# Nanobody recognition of Prophage PssSM-02

The target is Prophage PssSM-02.

Target sequence: MEDTPLLVSLLKRMNENQLALGAAIEELSNWVEQRGSTEVAQNIRGALDTLDGNEGFITLALASLAAEGRTKK

Starting nanobody, numbered sequentially along the chain: QVQLQESGGGLVQAGGSLRLSCAASERLSRPTNVGWFRQAPGREREFLAQISWSGGTPYYAESVKDRTTISRDNAKNTVYLEMNNLNADDTGIYFCAATYRLNRSRPSTPLYWGQGTQVTVSS

Predicted structure:
């Protein structure tokens, strides 16, 4: 039996995990830059930009799914 | 405080088109993404389309993809929704929603909704 509210909750939690990992990686990137590894920090920020670019899409998509979270009859 | 204003709703003939606008009420920070939704009487809110200020191709709900365009005007910080070949099932309240980036210490993206604009399609 498929449960749409459970699936939406799972996706929301996965998104929260990715946001937390992104924030943690950004903190490490800043620390690495302060130690002189500027190129490494720039590469990490490039990857983080991809996450940031997708976050707005994911937020709106989750809002859509929550609004439609009720199973059709 | 962020406030979104939809405009462009009203009465439209079946087979006609709508063009809606979504703008912040004042010169506020630029959103990261803006989406359009609608709610027909007695139904749940339905996603239609979204667009990003950071780039990328707009995304459309499959049910309206063939007749819908979302676009933006960077100078006016405004997002538009156009939909063609309207029918009675398109009647409802149309809402825009915008996401904004929080600072780095709070990895949660704020989501704000407009008040909505009524679109009525006459048969």
């Amino acid at each position: 039996m498929e449960d749409t509210p459970l699936l939406v909750s799972l996706l929301k939690r996965m998104n929260e995990n990715q946001l937390a990992l992104g924030a943690a990686i950004e903190e490490l990137s800043n620390w690495v830059e302060q130690r002189g590894s500027t190129e490494v920090a720039q590469n990490i920020r490039g990857a983080l930009d991809t996450l940031d670019g997708n976050e707005g899409f994911i937020t709106l998509a989750l809002a859509s799914l929550a609004a439609e979270g009720r199973t059709k009859k | 405080q962020v406030q979104l204003q939809e405009s462009g709703g009203g009465l439209v003939q079946a087979g006609g088109s709508l063009r809606l606008s979504c703008a912040a009420s004042e010169r506020l920070s630029r959103p990261t993404n803006v989406g359009w939704f609608r709610q027909a009487p007695g139904r749940e809110r339905e996603f239609l389309a979204q667009i990003s200020w950071s780039g990328g191709t707009p995304y459309y709900a499959e049910s309206v993809k063939d007749r819908t365009t979302i676009s933006r005007d960077n100078a006016k910080n405004t997002v538009y929704l156009e939909m063609n070949n309207l029918n009675a099932d398109d009647t409802g309240i149309y809402f825009c929603a915008a996401t904004y980036r929080l600072n780095r210490s709070r990895p949660s993206t704020p989501l704000y909704w407009g008040q909505g604009t009524q679109v009525t399609v006459s048969s």

All structures and outcomes here are computed predictions, not laboratory measurements.

## Thr32Leu + Asn33Ala + Thr99Val + Arg106Leu

This mutant is predicted to bind much more tightly than the starting nanobody. In the binder's CDR1, Thr32 only grazes target Gly56, whereas leucine lies against Asp52, Glu55 and Gly56. Ala33 keeps the asparagine's contact with Gly56, and Val99 in CDR3 covers target Gly56, Thr59 and Leu60 as threonine does. Glycine leaves a flat patch on a helix, which plausibly suits these less polar side chains.

Leu106 brushes target Ala23, where arginine has no lasting contact. Nearby, binder Arg104 trades its salt bridge with target Glu26 for one with Asp49, and binder Ser105 gains a hydrogen bond to target Glu27. The substitutions cannot be credited separately, and all four are carried forward as the parent sequence.

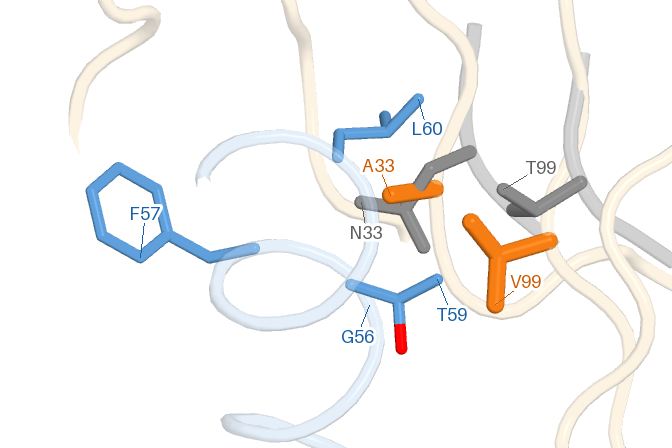
Thr99Val and Asn33Ala beside target Gly56, Thr59 and Leu60, with old side chains gray, new ones orange and target residues blue. Throughout, dashed lines are the polar contacts of just the one model drawn; the text counts only contacts that most of the models share.

## Gly35Met + Tyr59Arg + Arg104Gln + Leu106Pro

These substitutions are predicted to weaken binding greatly, and no reliable pose emerges. In the parent, binder Arg104 forms salt bridges with target Asp49 and Asp52, hydrogen-bonds to the Arg45 backbone, and rests against Glu26 and Leu48. Neutral glutamine cannot supply that charge. The binder also gives up the Tyr59 ring that meets target Phe57, adds bulk at position 35 near target Leu60, and constrains CDR3 with proline. Any of these could contribute, and the parent stays.

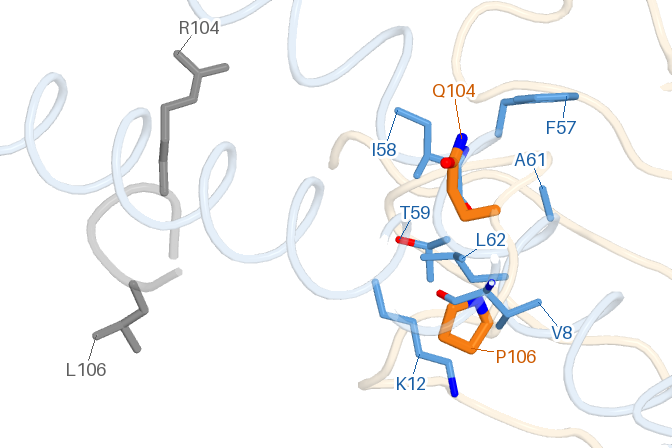
Arg104Gln and Leu106Pro overlaid on the parent pose, with target Phe57, Ile58 and Thr59 among the residues drawn.

## Ala33Gln + Ser54Arg + Arg101Tyr + Pro107Ile

The combination is computed to be highly unfavorable, with no dependable placement on the target. Tyrosine cannot reproduce the salt bridge from binder Arg101 to target Asp52, and isoleucine replaces a CDR3 proline seated on target Leu19, Ala20 and Ala23. Binder Ala33 and Ser54 lie close to the target helix, the serine hydrogen-bonding to the Gly53 backbone, so longer side chains may crowd it.

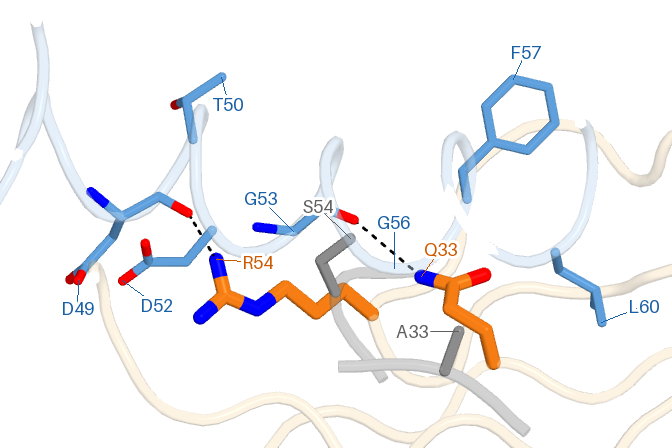
Ala33Gln and Ser54Arg with target Asp52, Gly53 and Gly56.

## Arg104Ser + Leu111Pro

This pair is predicted to diminish binding sharply and leaves the pose uncertain. Serine has neither the reach nor the charge to join target Asp49 and Asp52. Binder Leu111 only skims target Leu60 and Ala63, so the arginine is the more obvious loss, although proline could also distort the end of CDR3.

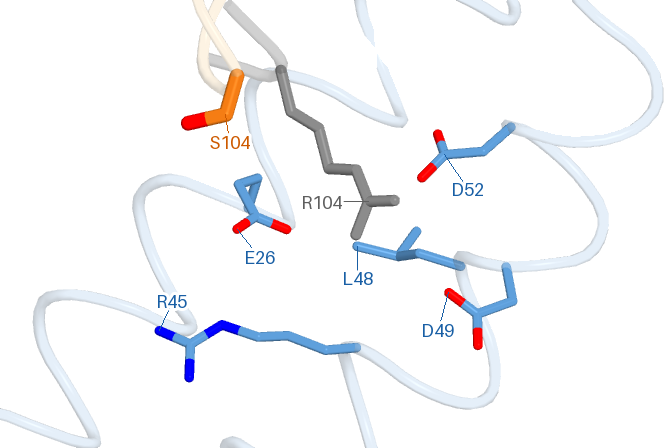
Arg104Ser with target Glu26, Arg45, Leu48, Asp49 and Asp52.

## Thr109Trp + Leu111Ile

The mutant is predicted to bind more weakly than the parent. Binder Thr109 hydrogen-bonds to target Glu55 and Thr59. Tryptophan loses those bonds and lies against Asp52 and Glu55, while Ile111 settles onto target Thr59 and Leu60.

Elsewhere, binder Leu32 leaves target Glu55 and framework Phe37 leaves target Ser64. Binder Arg104 switches from target Asp49 back to Glu26, and binder Arg101 picks up Asp49. The large ring may be displacing its neighbors, at a cost the new contacts do not repay.

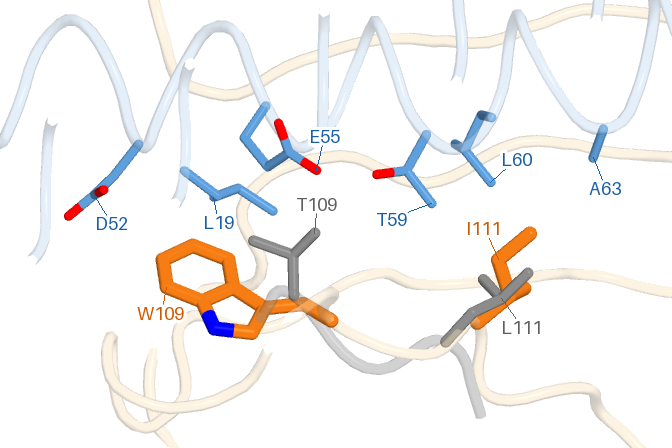
Thr109Trp and Leu111Ile with target Asp52, Glu55, Thr59 and Leu60.

## Leu32Lys + Val34Leu + Ser52Ala + Leu106Asn

These changes are predicted to destabilize the complex severely, and no trustworthy pose is found. Lysine might seem suited to target Asp52 and Glu55, but the parent's Leu32 packs against them and Gly56, a fit that a flexible, charged side chain may not preserve. Binder Val34, Ser52 and Leu106 have only glancing contacts, so the cause remains uncertain.

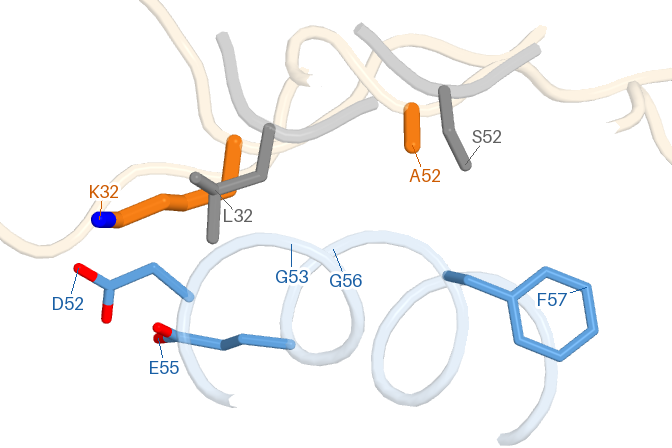
Leu32Lys and Ser52Ala with target Asp52, Glu55, Gly56 and Phe57.

## Ser54Gly + Ser105Thr + Leu106Tyr + Pro107Phe

Together, these substitutions are predicted to weaken binding. Binder Gly54 loses the serine's hydrogen bond to the backbone of target Gly53. In CDR3, Thr105 keeps its hydroxyl but no longer engages target Glu27, and Tyr106 finds no steady partner. Phe107 retains target Leu19 but loses Ala20 and Ala23, suggesting that compact proline fits this shallow surface better. The bridge from binder Arg104 to target Asp49 also disappears.

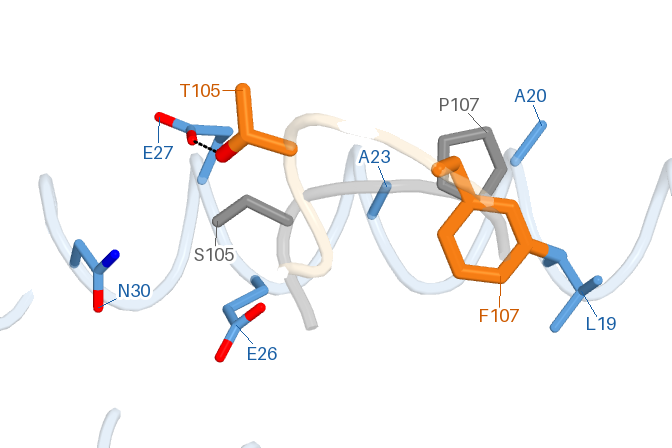
Pro107Phe and Ser105Thr with target Leu19, Ala20, Ala23 and Glu27.

## Leu32Ala + Pro107Thr

This mutant is predicted to bind far more weakly. Binder Ala32 loses the leucine's hold on target Asp52, Glu55 and Gly56, while Thr107 merely brushes target Glu16 and Leu19. The links from binder Arg104 to target Asp49 and from binder Ser105 to target Glu27 are lost too. The two original nonpolar side chains may help hold the polar groups in register.

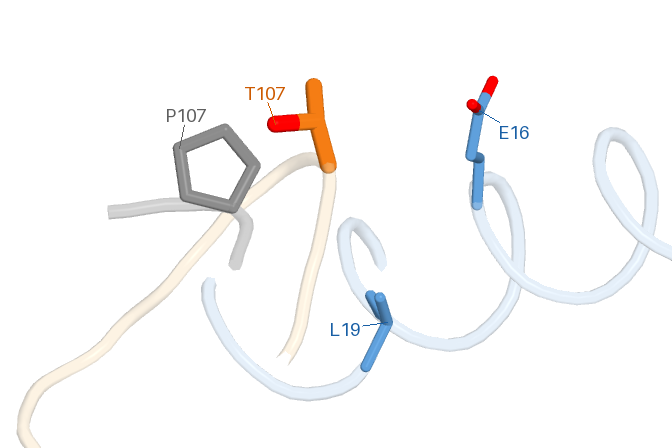
Pro107Thr with target Glu16 and Leu19, the parent binder overlaid on the mutant pose.

## Val34Met + Gln50Phe + Ser52Met + Leu106Phe

This set is computed to be strongly unfavorable. In the binder's CDR2, Phe50 packs against target Phe57, Leu60 and Ala61, and Met52 against Phe57. However, phenylalanine cannot make the hydrogen bond from Gln50 to the Phe57 backbone. Binder Met34 still only skims target Leu60, Phe106 has no stable contact, and CDR3 again loses the Arg104 bridge to target Asp49 and the Ser105 bond to target Glu27. The extra hydrophobic contact apparently does not offset these losses.

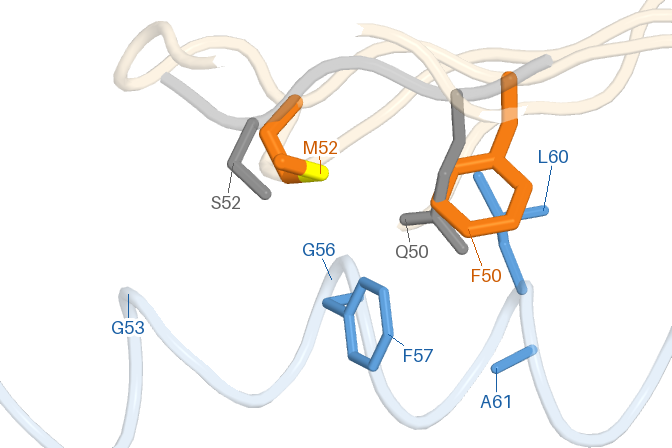
Gln50Phe and Ser52Met with target Phe57, Leu60 and Ala61.

## Val34Ile + Gln50Gly + Arg101Glu + Arg104Ala

The substitutions are predicted to diminish binding greatly, leaving no credible pose. Both binder arginines that pair with target Asp52 are removed, and Glu101 would probably repel it. Gly50 also forfeits the glutamine's contacts with target Phe57 and Leu60. Ile34 is conservative by comparison, though its effect cannot be separated.

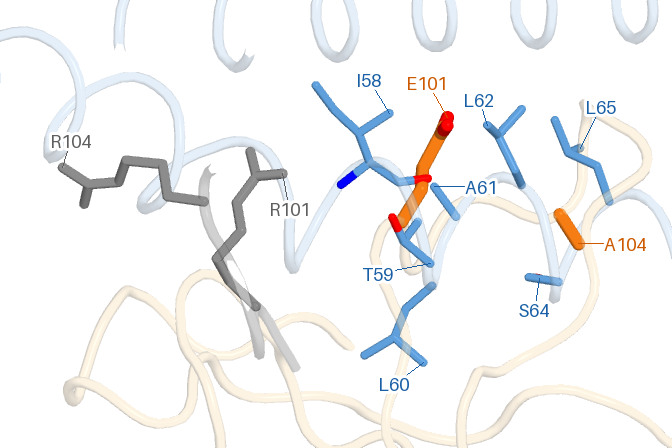
Arg104Ala and Arg101Glu overlaid on the parent pose, with target Thr59, Leu60 and Ala61 among the residues drawn.

## Ser54Asp + Ala97Lys + Arg104Tyr + Thr109Ile

Binding is predicted to be much weaker, and the binder cannot be placed reliably. Tyr104 lacks the charge to pair with the target's aspartates, and Ile109 lacks the hydroxyl that bonds to target Glu55 and Thr59. Binder Asp54 would bring a negative charge toward the backbone of target Gly53, and Lys97 a positive one toward nonpolar Leu60. Neither has an obvious partner there.

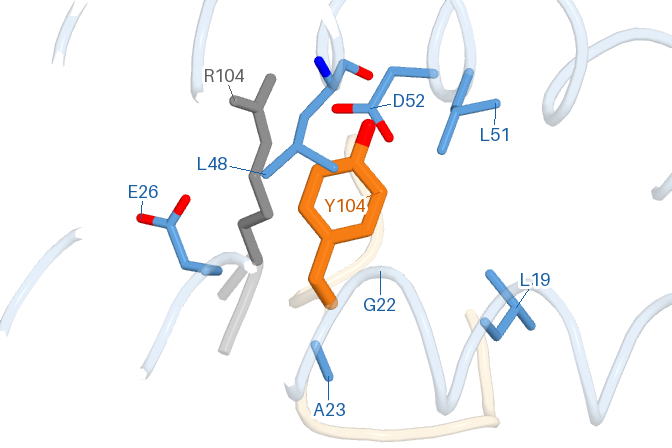
Arg104Tyr overlaid on the parent pose, with target Glu26, Leu48 and Asp52.

## Arg101Tyr + Ser105Lys

This pair is predicted to destabilize the complex substantially. Neither new side chain holds a steady contact, so the salt bridge from binder position 101 to target Asp52 and the hydrogen bond from position 105 to target Glu27 both vanish. Binder Arg104 shifts its bridge from target Asp49 to Glu26. Lysine complements Glu27 in charge yet does not pair with it, suggesting that length and placement matter as well.

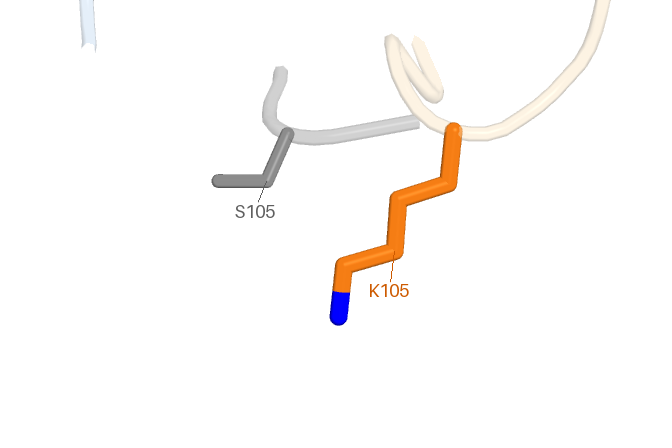
Ser105Lys with the parent binder overlaid on the mutant pose and no target residue near enough to draw.

## Leu32His + Ala33Trp + Val99Asn + Arg104Tyr

The mutant is computed to be very unfavorable and has no well-defined pose. Binder positions 32, 33 and 99 all meet target Gly56 in the parent. Histidine and asparagine would make that close contact more polar, and tryptophan may not fit. Because the Arg104 salt bridges are removed as well, these explanations remain tentative.

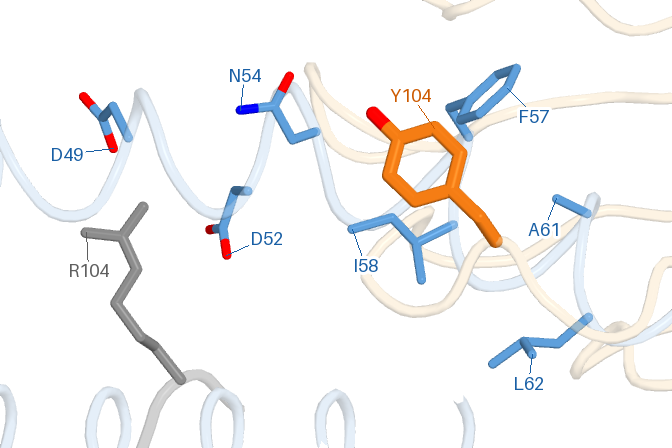
Arg104Tyr overlaid on the parent pose, with target Asp49, Asp52 and Phe57.

## Val99Pro + Thr109Ala

These two substitutions are predicted to weaken binding considerably. Binder Pro99 touches the same target residues as valine, but Ala109 loses the threonine's hydrogen bonds and only grazes target Glu55 and Thr59. Binder Arg101 gains a salt bridge to Glu55, while Arg104 loses target Asp49 and Ser105 loses target Glu27. Either the backbone constraint of proline or the small size of alanine could unsettle CDR3.

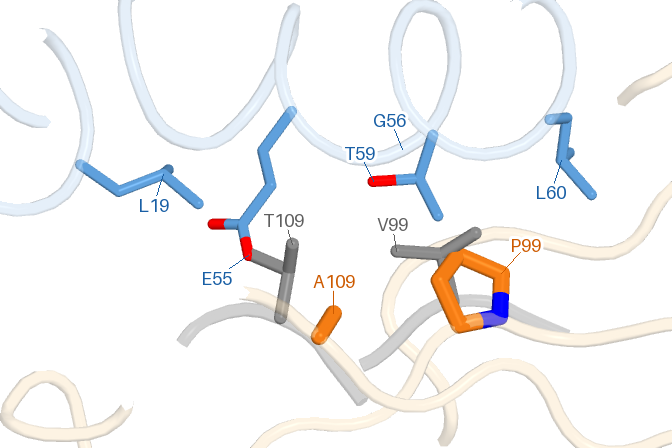
Val99Pro and Thr109Ala with target Glu55, Gly56, Thr59 and Leu60.

## Ala33Ser + Thr109Val

The mutant is predicted to bind much more weakly, with no convincing pose. Serine adds a hydroxyl where binder Ala33 sits against target Gly56, and valine removes the one with which binder Thr109 bonds to target Glu55 and Thr59. Burying an unpaired hydroxyl or losing those bonds could each be costly, but the contacts do not explain so large an effect.

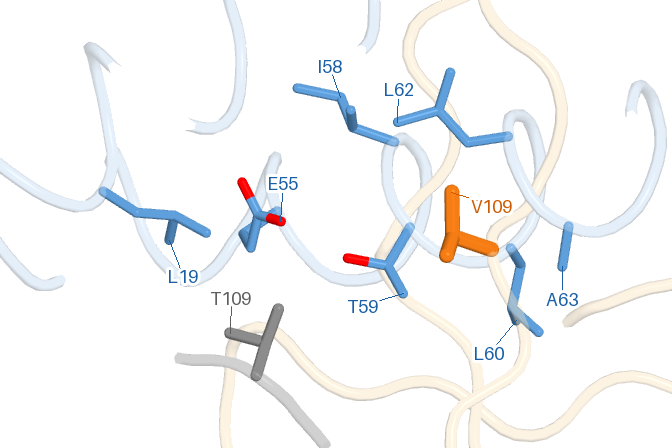
Thr109Val overlaid on the parent pose, with target Leu19, Glu55 and Thr59.

## Gln50Lys + Arg104Phe

This combination is predicted to diminish binding markedly, and its pose is unresolved. Phenylalanine could pack against target Leu48 but offers no charge to Asp49 or Asp52. Binder Lys50 would put a charge beside nonpolar target Phe57 and Leu60, where neutral glutamine both packs and hydrogen-bonds.

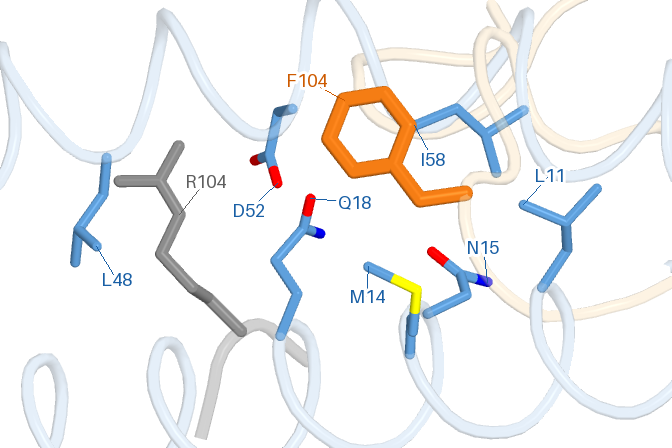
Arg104Phe overlaid on the parent pose, with target Leu48 and Asp52.

## Thr109Val + Pro110Asn

This pair is predicted to strengthen binding. Binder Val109 gives up the threonine's hydrogen bonds but packs against target Glu55 and Thr59 with a side chain of nearly the same shape, so the hydroxyl appears dispensable in this setting.

Neither proline nor asparagine at binder position 110 contacts the target steadily, and any benefit there may come from a freer CDR3 backbone. Thr109Val also occurs in the much weaker prediction with Ala33Ser, so its partner substitution matters and valine alone cannot be credited. Both changes are carried forward.

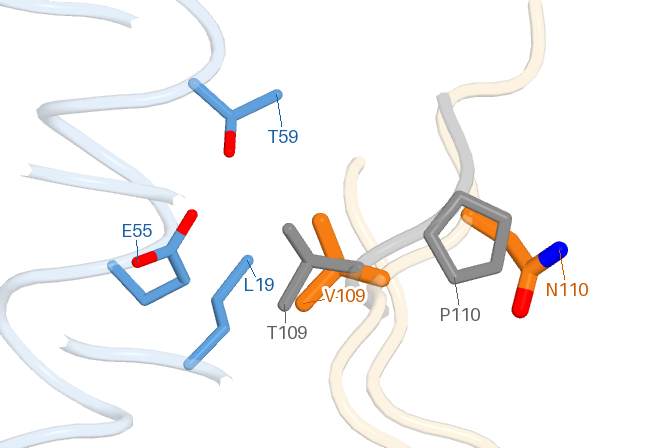
Thr109Val and Pro110Asn with target Leu19, Glu55 and Thr59.

## The resulting design

The best design overall carries Thr32Leu + Asn33Ala + Thr99Val + Arg106Leu + Thr109Val + Pro110Asn. It is predicted to bind much more tightly than the starting nanobody, with moderate confidence in the modelled interface.

Final sequence: QVQLQESGGGLVQAGGSLRLSCAASERLSRPLAVGWFRQAPGREREFLAQISWSGGTPYYAESVKDRTTISRDNAKNTVYLEMNNLNADDTGIYFCAAVYRLNRSLPSVNLYWGQGTQVTVSS

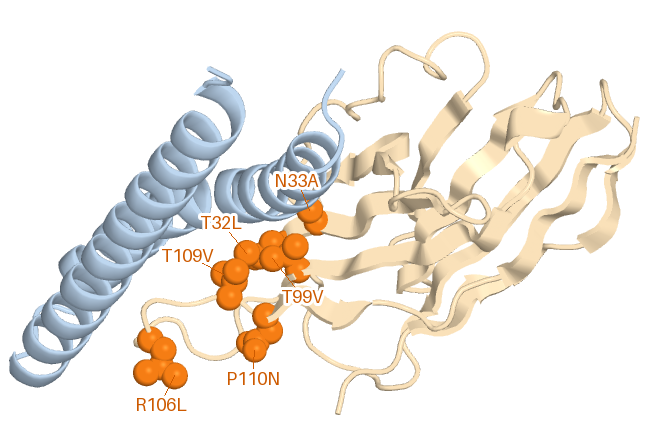
The whole final complex, with the target pale blue, the binder pale orange and side chains that differ from the start as orange spheres.

## What the target asks of a binder

The predictions favor a close, largely nonpolar fit along the target helix from Asp52 to Leu60. The binder supplies it with leucine at 32, alanine at 33 and valines at 99 and 109. Binder Gln50 adds a hydrogen bond to the backbone of target Phe57, and binder Tyr59 packs against that residue. Farther along, framework Phe37 and Phe47 meet target Ser64 and framework Glu44 pairs with target Arg70, although these positions are not varied.

At the acidic patch, the predictions favor arginine at binder positions 101 and 104, with both reaching target Asp52 and Arg104 also reaching Asp49. Every mutant lacking Arg104 loses a reliable pose, though each carries other substitutions too. Small side chains suit the neighboring helix, with binder Ser105 bonding to target Glu27 and binder Pro107 resting on target Ala20 and Ala23.

The predictions disfavor combinations that remove either arginine, put bulky or polar groups against target Gly56, or enlarge binder positions 105, 107 and 109. Added hydrophobic contact appears to be a poor trade when it costs the links to target Asp49 and Glu27.